A nanobody against a putative pre-16S rRNA nuclease

The site posed a mixed chemical problem: a largely helical surface where small hydrophobic and aromatic residues lay among charges of both signs. A binder had to cover the greasy parts without burying those charges unpaired. The target was a putative pre-16S rRNA nuclease from the bacterial candidate phyla. All structures and binding effects here were computed, and none was measured.

Target sequence: MSSSNILALDVGEVRVGVARANNIARIAEPLSTLEVSETIYDDIKSLVEQHDCAVVVVGLPRNMRGEETAQSVRIRAFVGELKQALAVPIVFQDESLTSVKAEQSLQQRKTGYNKGDVDALAAVYILEDYLATSESK

Starting nanobody: QVQLQESGGGLVQAGGSLRLSCAASGTLSSFLVFGWYRQAPGKERELVAGIDNDGDEFYADSVKSRFTISRDNAKNTVYLQMNSLKPEDTAVYYCAALKSRYRFSEYWGQGTQVTVSS

In silico complex, binder last:
């Protein structure tokens, strides 16, 4: 397969921001924002299937010293549950928590993103970083 | 319902080794992540090492190559092998375990003291 979609997640306590890219065009776009609930893993599975994704990228935050934190441990636990629901691999993308949130706010304001879905934009930045550090598969 | 009990702490000279154990009582459902944390006097609690259900290990930079985390799922026990200990490793060490659903449930031990003398 020379072309497939990539889904990226910004996992928060209340919401999960979702972005998507085609592996050939490699343009990350916001897709949706999901509410964290007892159906969250099934909701993500549905998006993976609907958009024919071959891989899911999950942001793994680090503190300003580049170290994993209690938040990164919670995201690792979330991915542990998600793996049981998905048929595609999940990979982590390291991120600076402060830097991602700041760029999130600024990008939303500058682009005029009309849905007001800041979490989906955070997922776009995660996916852009993944694409910049990986080659097409 | 789940209780964690650390053991293996103590006094050791710099350059020495200790092995901490964290036994989970109660049950039984798969914990998704175990972690070791430490807190020195006057400092914030920090993550030292963790291991997820796939066996992926992760470490604070300050302990990489010196500390090794492992788990025995049959015994519900997690270990922290600490080698080449330094005085700055002196702290209370806590074991923690996470069961993730859509709401995270965290379980913590009471801590075990590790003191490294120069």
């Amino acid at each position: 397969m020379s072309s497939s979609n990539i889904l990226a997640l910004d996992v928060g306590e209340v919401r999960v921001g979702v972005a998507r890219a085609n592996n050939i065009a490699r343009i990350a776009e916001p897709l949706s924002t999901l509410e964290v609930s007892e159906t969250i893993y099934d909701d993500i599975k549905s998006l993976v299937e609907q958009h024919d994704c071959a891989v899911v990228v999950v942001g793994l935050p680090r503190n300003m010293r580049g170290e994993e934190t209690a938040q990164s441990v919670r995201i690792r636990a979330f991915v542990g549950e998600l793996k049981q629901a998905l048929a595609v691999p999940i990979v982590f993308q390291d991120e600076s928590l402060t830097s991602v949130k700041a760029e999130q706010s600024l990008q939303q304001r500058k682009t005029g993103y009309n849905k007001g879905d800041v979490d989906a934009l955070a997922a776009v930045y995660i996916l852009e970083d993944y694409l910049a550090t990986s080659e097409s598969k | 319902q789940v209780q964690l009990q650390e053991s293996g702490g103590g006094l050791v000279q710099a350059g020495g080794s200790l092995r901490l154990s964290c036994a989970a009582s109660g049950t039984l459902s798969s914990f998704l992540v175990f972690g070791w944390y430490r807190q020195a006097p006057g400092k914030e609690r920090e993550l030292v090492a963790g291991i997820d259900n796939d066996g992926d290990e992760f470490y604070a930079d300050s302990v990489k190559s010196r500390f090794t985390i492992s788990r025995d799922n049959a015994k519900n026990t997690v270990y922290l092998q600490m080698n080449s200990l330094k005085p700055e490793d002196t702290a209370v060490y806590y074991c923690a375990a996470l069961k993730s659903r859509y709401r995270f449930s965290e379980y913590w031990g009471q801590g075990t003291q590790v003191t490294v003398s120069s």

Numbering ran sequentially along each chain, without an antibody scheme. Initially, binder L32, V33, L47, F58, L98 and F104 covered the target from E68 to E81, while binder D52, D54 and E106 paired with target R76, K83 and R74, respectively. Each step applied swaps to the working design, the best so far, and was judged against it.

1. Per the run, F58L/Y102A appeared to compromise predicted binding severely. In CDR2, F58 had covered target E68, V73 and R76; in CDR3, Y102 had rested on target S37 and E38. Both rings were removed and no reliable pose emerged, so neither swap could be blamed alone.

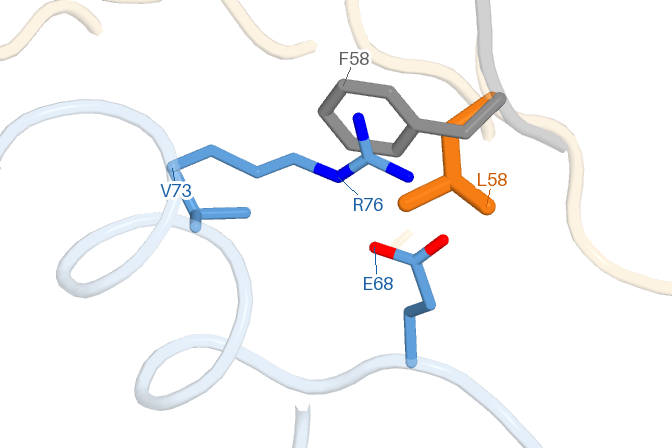
F58L overlaid on the earlier pose near target E68, V73 and R76, with the old side chain gray, the new orange and target residues blue. Here and below, any dashes link polar atoms that lie close in one sampled model; some don't hold up in repeat predictions, and the text doesn't count them.

2. With Y102N/F104L, the modelled interaction was essentially undisturbed, and the working design stayed. Both CDR3 positions lost steady contact, including F104's packing on target R74, A77 and F78, and binder R101 lost its backbone hydrogen bond to target Y41. The contacts did not explain why this cost so little.

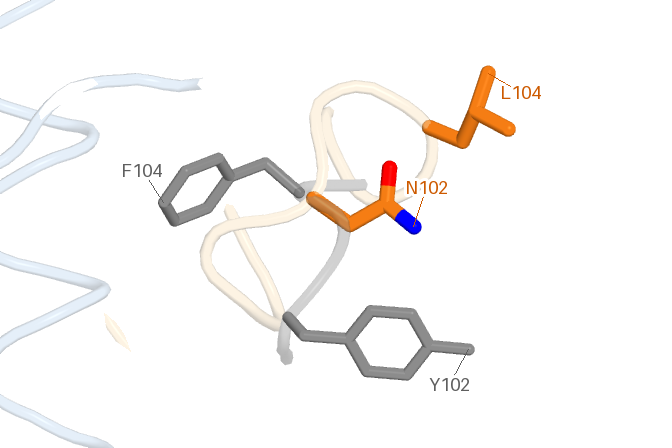
Y102N/F104L, with the old binder overlaid on the new pose and no target residue near enough to draw.

3. Predicted engagement by the L32V/F58L/Y102I variant waned sharply, leaving no dependable pose. L32, in CDR1, had lain across target A77, G80 and E81. Shortening it while removing the rings at 58 and 102 may have stripped too much surface at once.

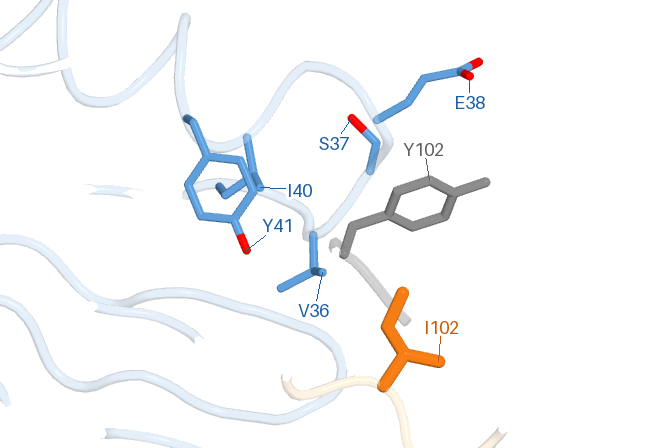
Y102I overlaid on the earlier pose beside target S37, E38 and Y41.

4. The computed binding verdict on D52E/F104N was an improvement, and this became the working design. E52 kept the salt bridge to target R76 and, being longer, also packed against it. N104 held no steady contact, and CDR3 rearranged: Y102 left target S37 and E38, R101 reached target F78, and R103 paired with target E13, although close to the like-charged target R74.

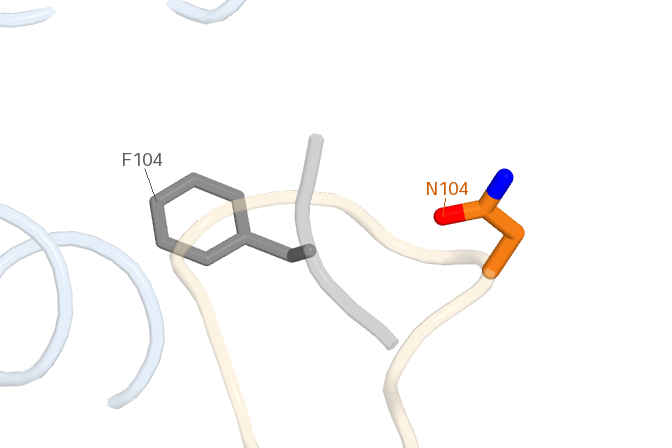
F104N, with the old binder overlaid on the new pose and no target residue within drawing range.

5. For D54W/R101N, the predicted call was reduced binding. W54 traded a salt bridge with target K83 for packing on G80 and Q84 and a hydrogen bond to G80's backbone. N101 still touched target Y41 and F78 but lost arginine's salt bridge to E81, and binder R103 parted from target E13. The new packing probably did not repay the lost charge pairs.

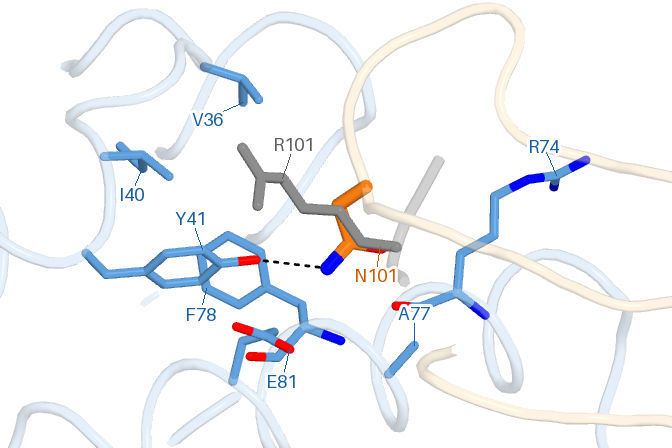
R101N near target Y41, F78 and E81.

6. In silico, L32R/V33Y lowered affinity greatly, and no credible pose remained. These CDR1 residues had fitted against the target helix, L32 on A77 and E81, V33 on V73, R76 and A77. Such a close fit plausibly left no room for much longer or bulkier side chains.

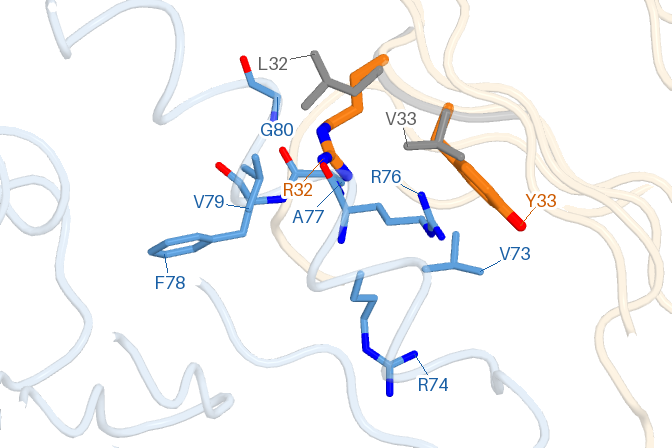
V33Y/L32R overlaid on the earlier pose along target V73, R76 and A77.

7. Per the run, L32M/N104V appeared to boost predicted binding, and both swaps were carried forward. Flexible M32 added target G80 to its packing on A77 and E81. Where asparagine had been idle, V104 packed on target R74, A77 and F78 and made a backbone hydrogen bond to R74. Better nonpolar coverage of the helix was a likely reason, though binder S100 and R101 also hydrogen-bonded to target Y41.

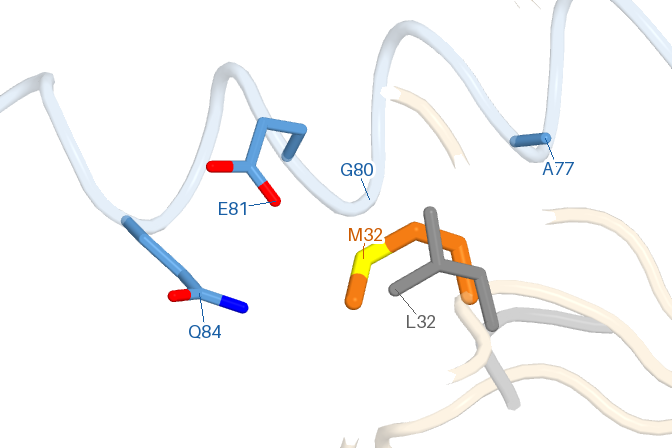
L32M against target A77, G80 and E81.

8. Due to E52D/E106N, the modelled interaction was undermined. E52 had by now bridged both target R76 and K83; the shorter aspartate reached only R76 and no longer packed on it. In CDR3, neutral N106 gave up the salt bridge and packing with target R74. This basic stretch seemed to favor acids with reach.

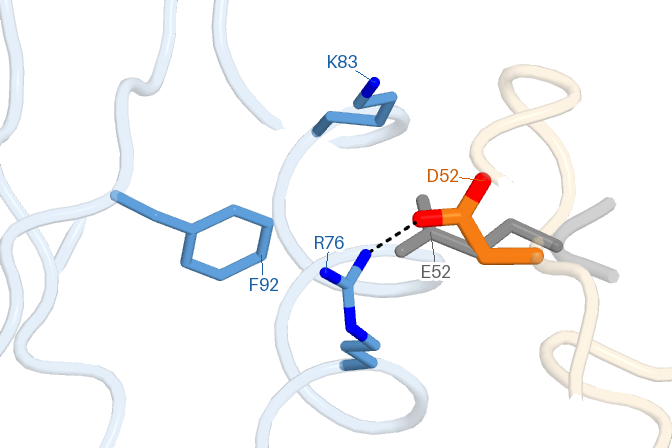
E52D beside target R76 and K83.

9. Computed engagement by the E52P/S100R/V104A variant fell steeply. Proline abandoned target R76 and K83, and A104 retained R74 but lost A77 and F78. R100 exchanged serine's hydrogen bond to target Y41 for packing on A77, F78 and E81, apparently too little compensation.

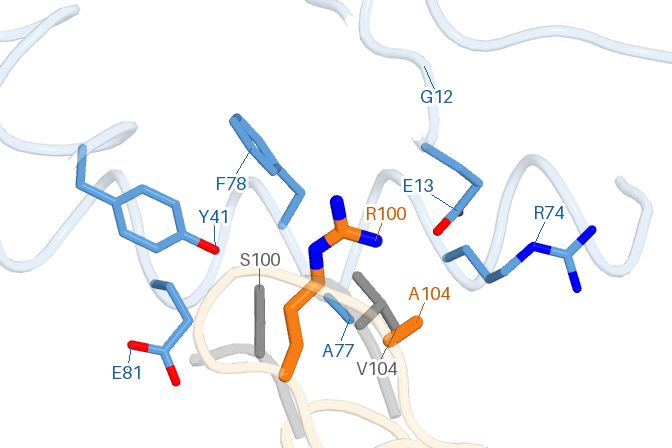
S100R/V104A among target Y41, R74, A77 and F78.

10. The verdict on F58D/R101M/E106W was much worse predicted binding, with no trustworthy pose. The swaps put an acid where F58 had touched target E68 and V73, removed the partner of target R74, and altered the residue whose backbone had bonded to target Y41. Any might have contributed.

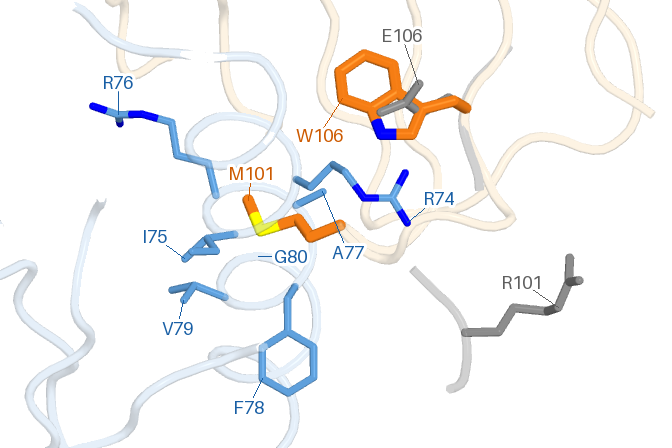
E106W/R101M overlaid on the earlier pose near target R74, A77 and F78.

11. For E52Y/D54N/S100T, the predicted call was greatly reduced binding, and the pose was uncertain. Losing both CDR2 acids, the partners of target R76 and K83, seemed a likelier cause than adding a methyl group beside target Y41.

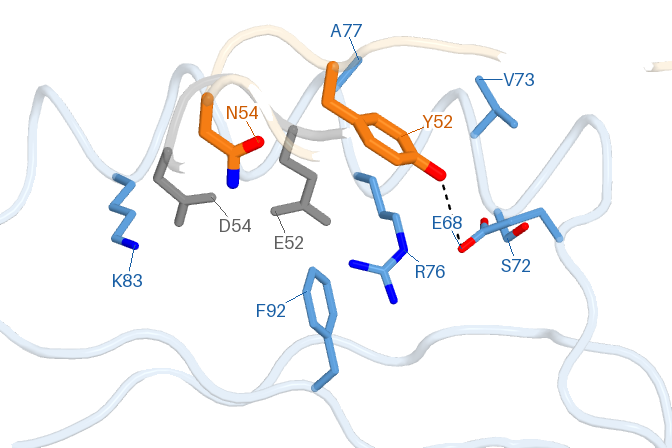
E52Y/D54N near target R76 and K83.

12. In silico, F58Q/S100M/R101N cut affinity heavily and yielded no convincing pose. Polar glutamine replaced the ring over target V73, while both residues that had hydrogen-bonded to target Y41 changed. Their effects could not be separated.

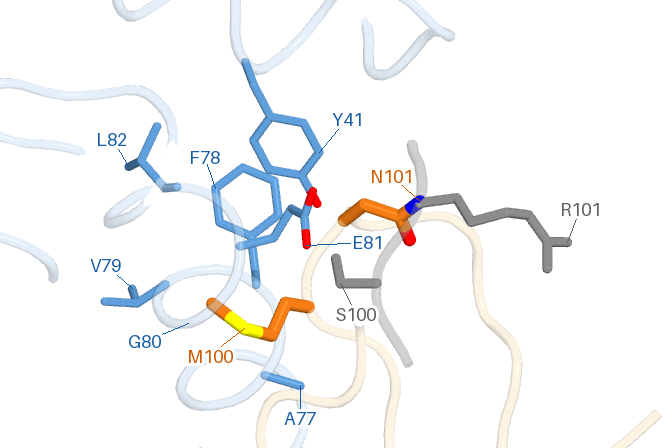
S100M/R101N overlaid on the earlier pose near target Y41, A77 and F78.

13. Per the run, M32A/F58E/S100W appeared to weaken predicted binding drastically, and no pose was reliable. Alanine probably uncovered target A77, G80 and E81, glutamate risked repelling target E68, and tryptophan may have crowded serine's place beside target Y41.

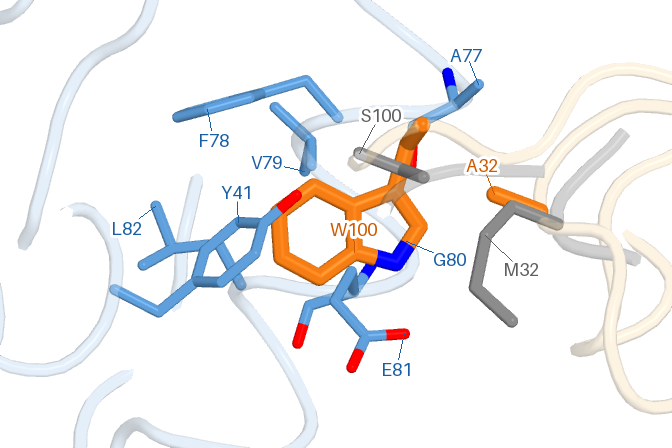
S100W/M32A overlaid on the earlier pose near target Y41, A77 and E81.

14. Due to K99R/S100A/S105T, the modelled interaction was reinforced, giving a new working design. A100 hydrogen-bonded to target Y41 through its backbone and packed on target A77, which binder V104 released. Serine's hydroxyl thus looked dispensable. Positions 99 and 105 made no steady contact before or after, though they may have shaped CDR3.

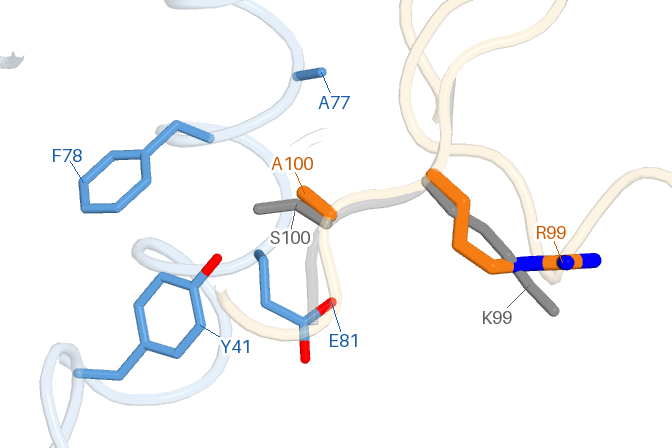
S100A/K99R near target Y41 and A77.

15. Predicted engagement by the L98R/Y102R variant dropped markedly, with no secure pose. At the base of CDR3, L98 had packed on target V73, R74 and A77, where arginine would presumably bury a charge beside another positive one. Y102's ring, which had lain on target V36, S37 and E38, was also gone.

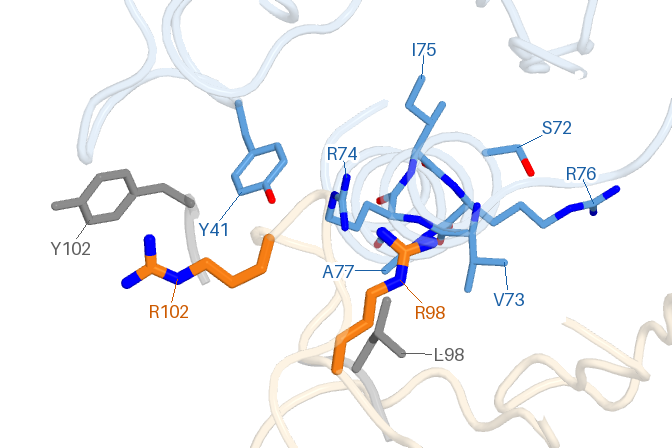
Y102R/L98R overlaid on the earlier pose near target Y41, V73, R74 and A77.

16. The computed binding verdict on F58M/Y102R was a decline. M58 kept target E68 and R76 but lost V73. R102 merely packed on target E38, forming no salt bridge and leaving V36 and S37, while binder R101 lost its bond to target Y41. That a pose survived with R102 cast suspicion on L98R in the previous step.

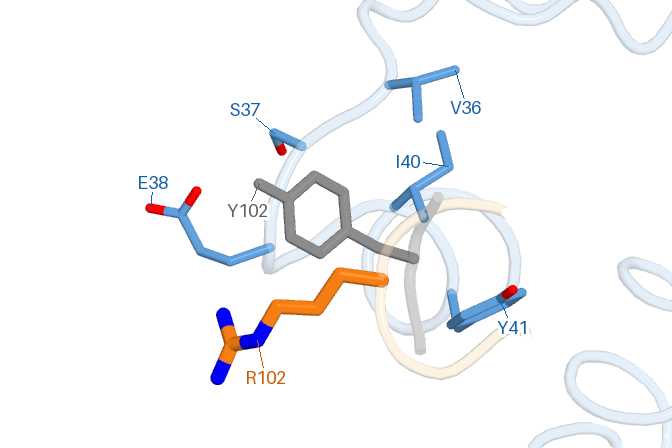
Y102R beside target V36, S37 and E38.

17. For M32L/R99G/R101P, the predicted call was weaker binding. L32 touched the same target residues as methionine, and position 99 still had no steady contact. P101, which lacks a backbone NH, lost the hydrogen bond and only grazed target Y41, while binder A100 slipped off target A77. Glycine and proline may together have unsettled CDR3.

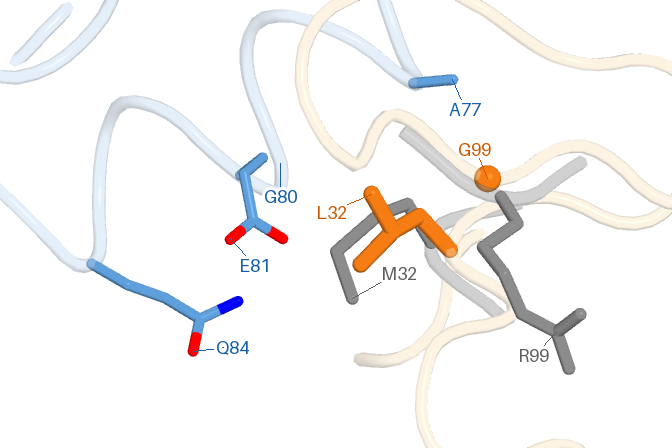
M32L/R99G near target A77, G80 and E81.

18. In silico, N53R/F58L/R103W raised affinity, and all were kept. R103 had lacked a steady partner, whereas W103 nestled against target V11, G12, E13, R74, I75 and F78, a largely nonpolar patch suited to an indole. In CDR2, R53 hydrogen-bonded to target Q84, which asparagine had only brushed. L58 retained just target R76, so these gains perhaps offset a loss there. Binder Y102 replaced R101 in bonding to target Y41 through the backbone.

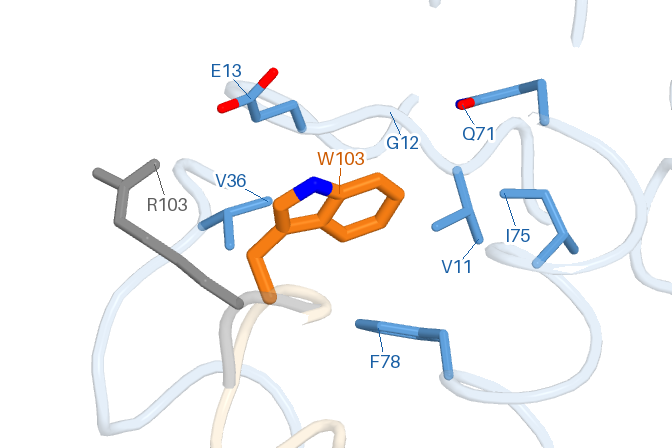
R103W among target V11, G12, E13, I75 and F78.

The design from step 18 was the best overall, with a confidently modelled interface and predicted binding far better than at the start.

Final nanobody: QVQLQESGGGLVQAGGSLRLSCAASGTLSSFMVFGWYRQAPGKERELVAGIERDGDELYADSVKSRFTISRDNAKNTVYLQMNSLKPEDTAVYYCAALRARYWVTEYWGQGTQVTVSS

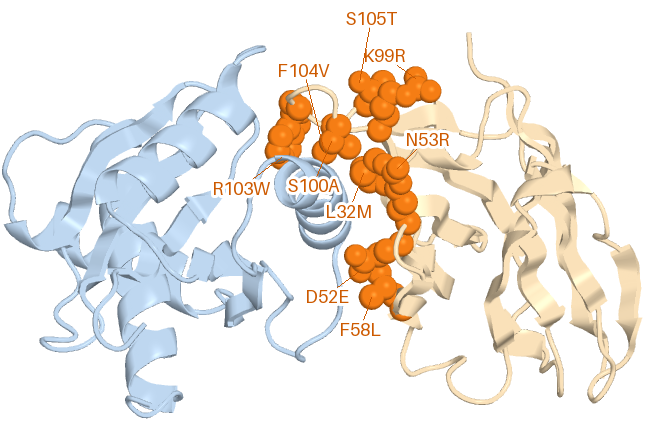
The final complex, with the target pale blue, the binder pale orange and side chains changed from the start as orange spheres.

Because swaps always came in groups, the preferences remained inferences. The predictions favored modest hydrophobic side chains over the target helix from V73 to E81, supplied by binder M32, V33, L47, L98 and V104. They favored acids at binder 52, 54 and 106 for target R76, K83 and R74, with glutamate's reach at 52. They also favored tryptophan at 103 against the target's V11, I75 and F78, a small residue at 100, CDR3 backbone bonding to target Y41, and a long hydrogen-bond donor at 53 for target Q84. Position 58 did best when hydrophobic, although leucine succeeded only alongside R53 and W103. The things to avoid, on these predictions, were neutralizing those acids, putting arginine at 32 or 98, bulk at 33 or 100, polar groups at 58, and proline at 52 or 101.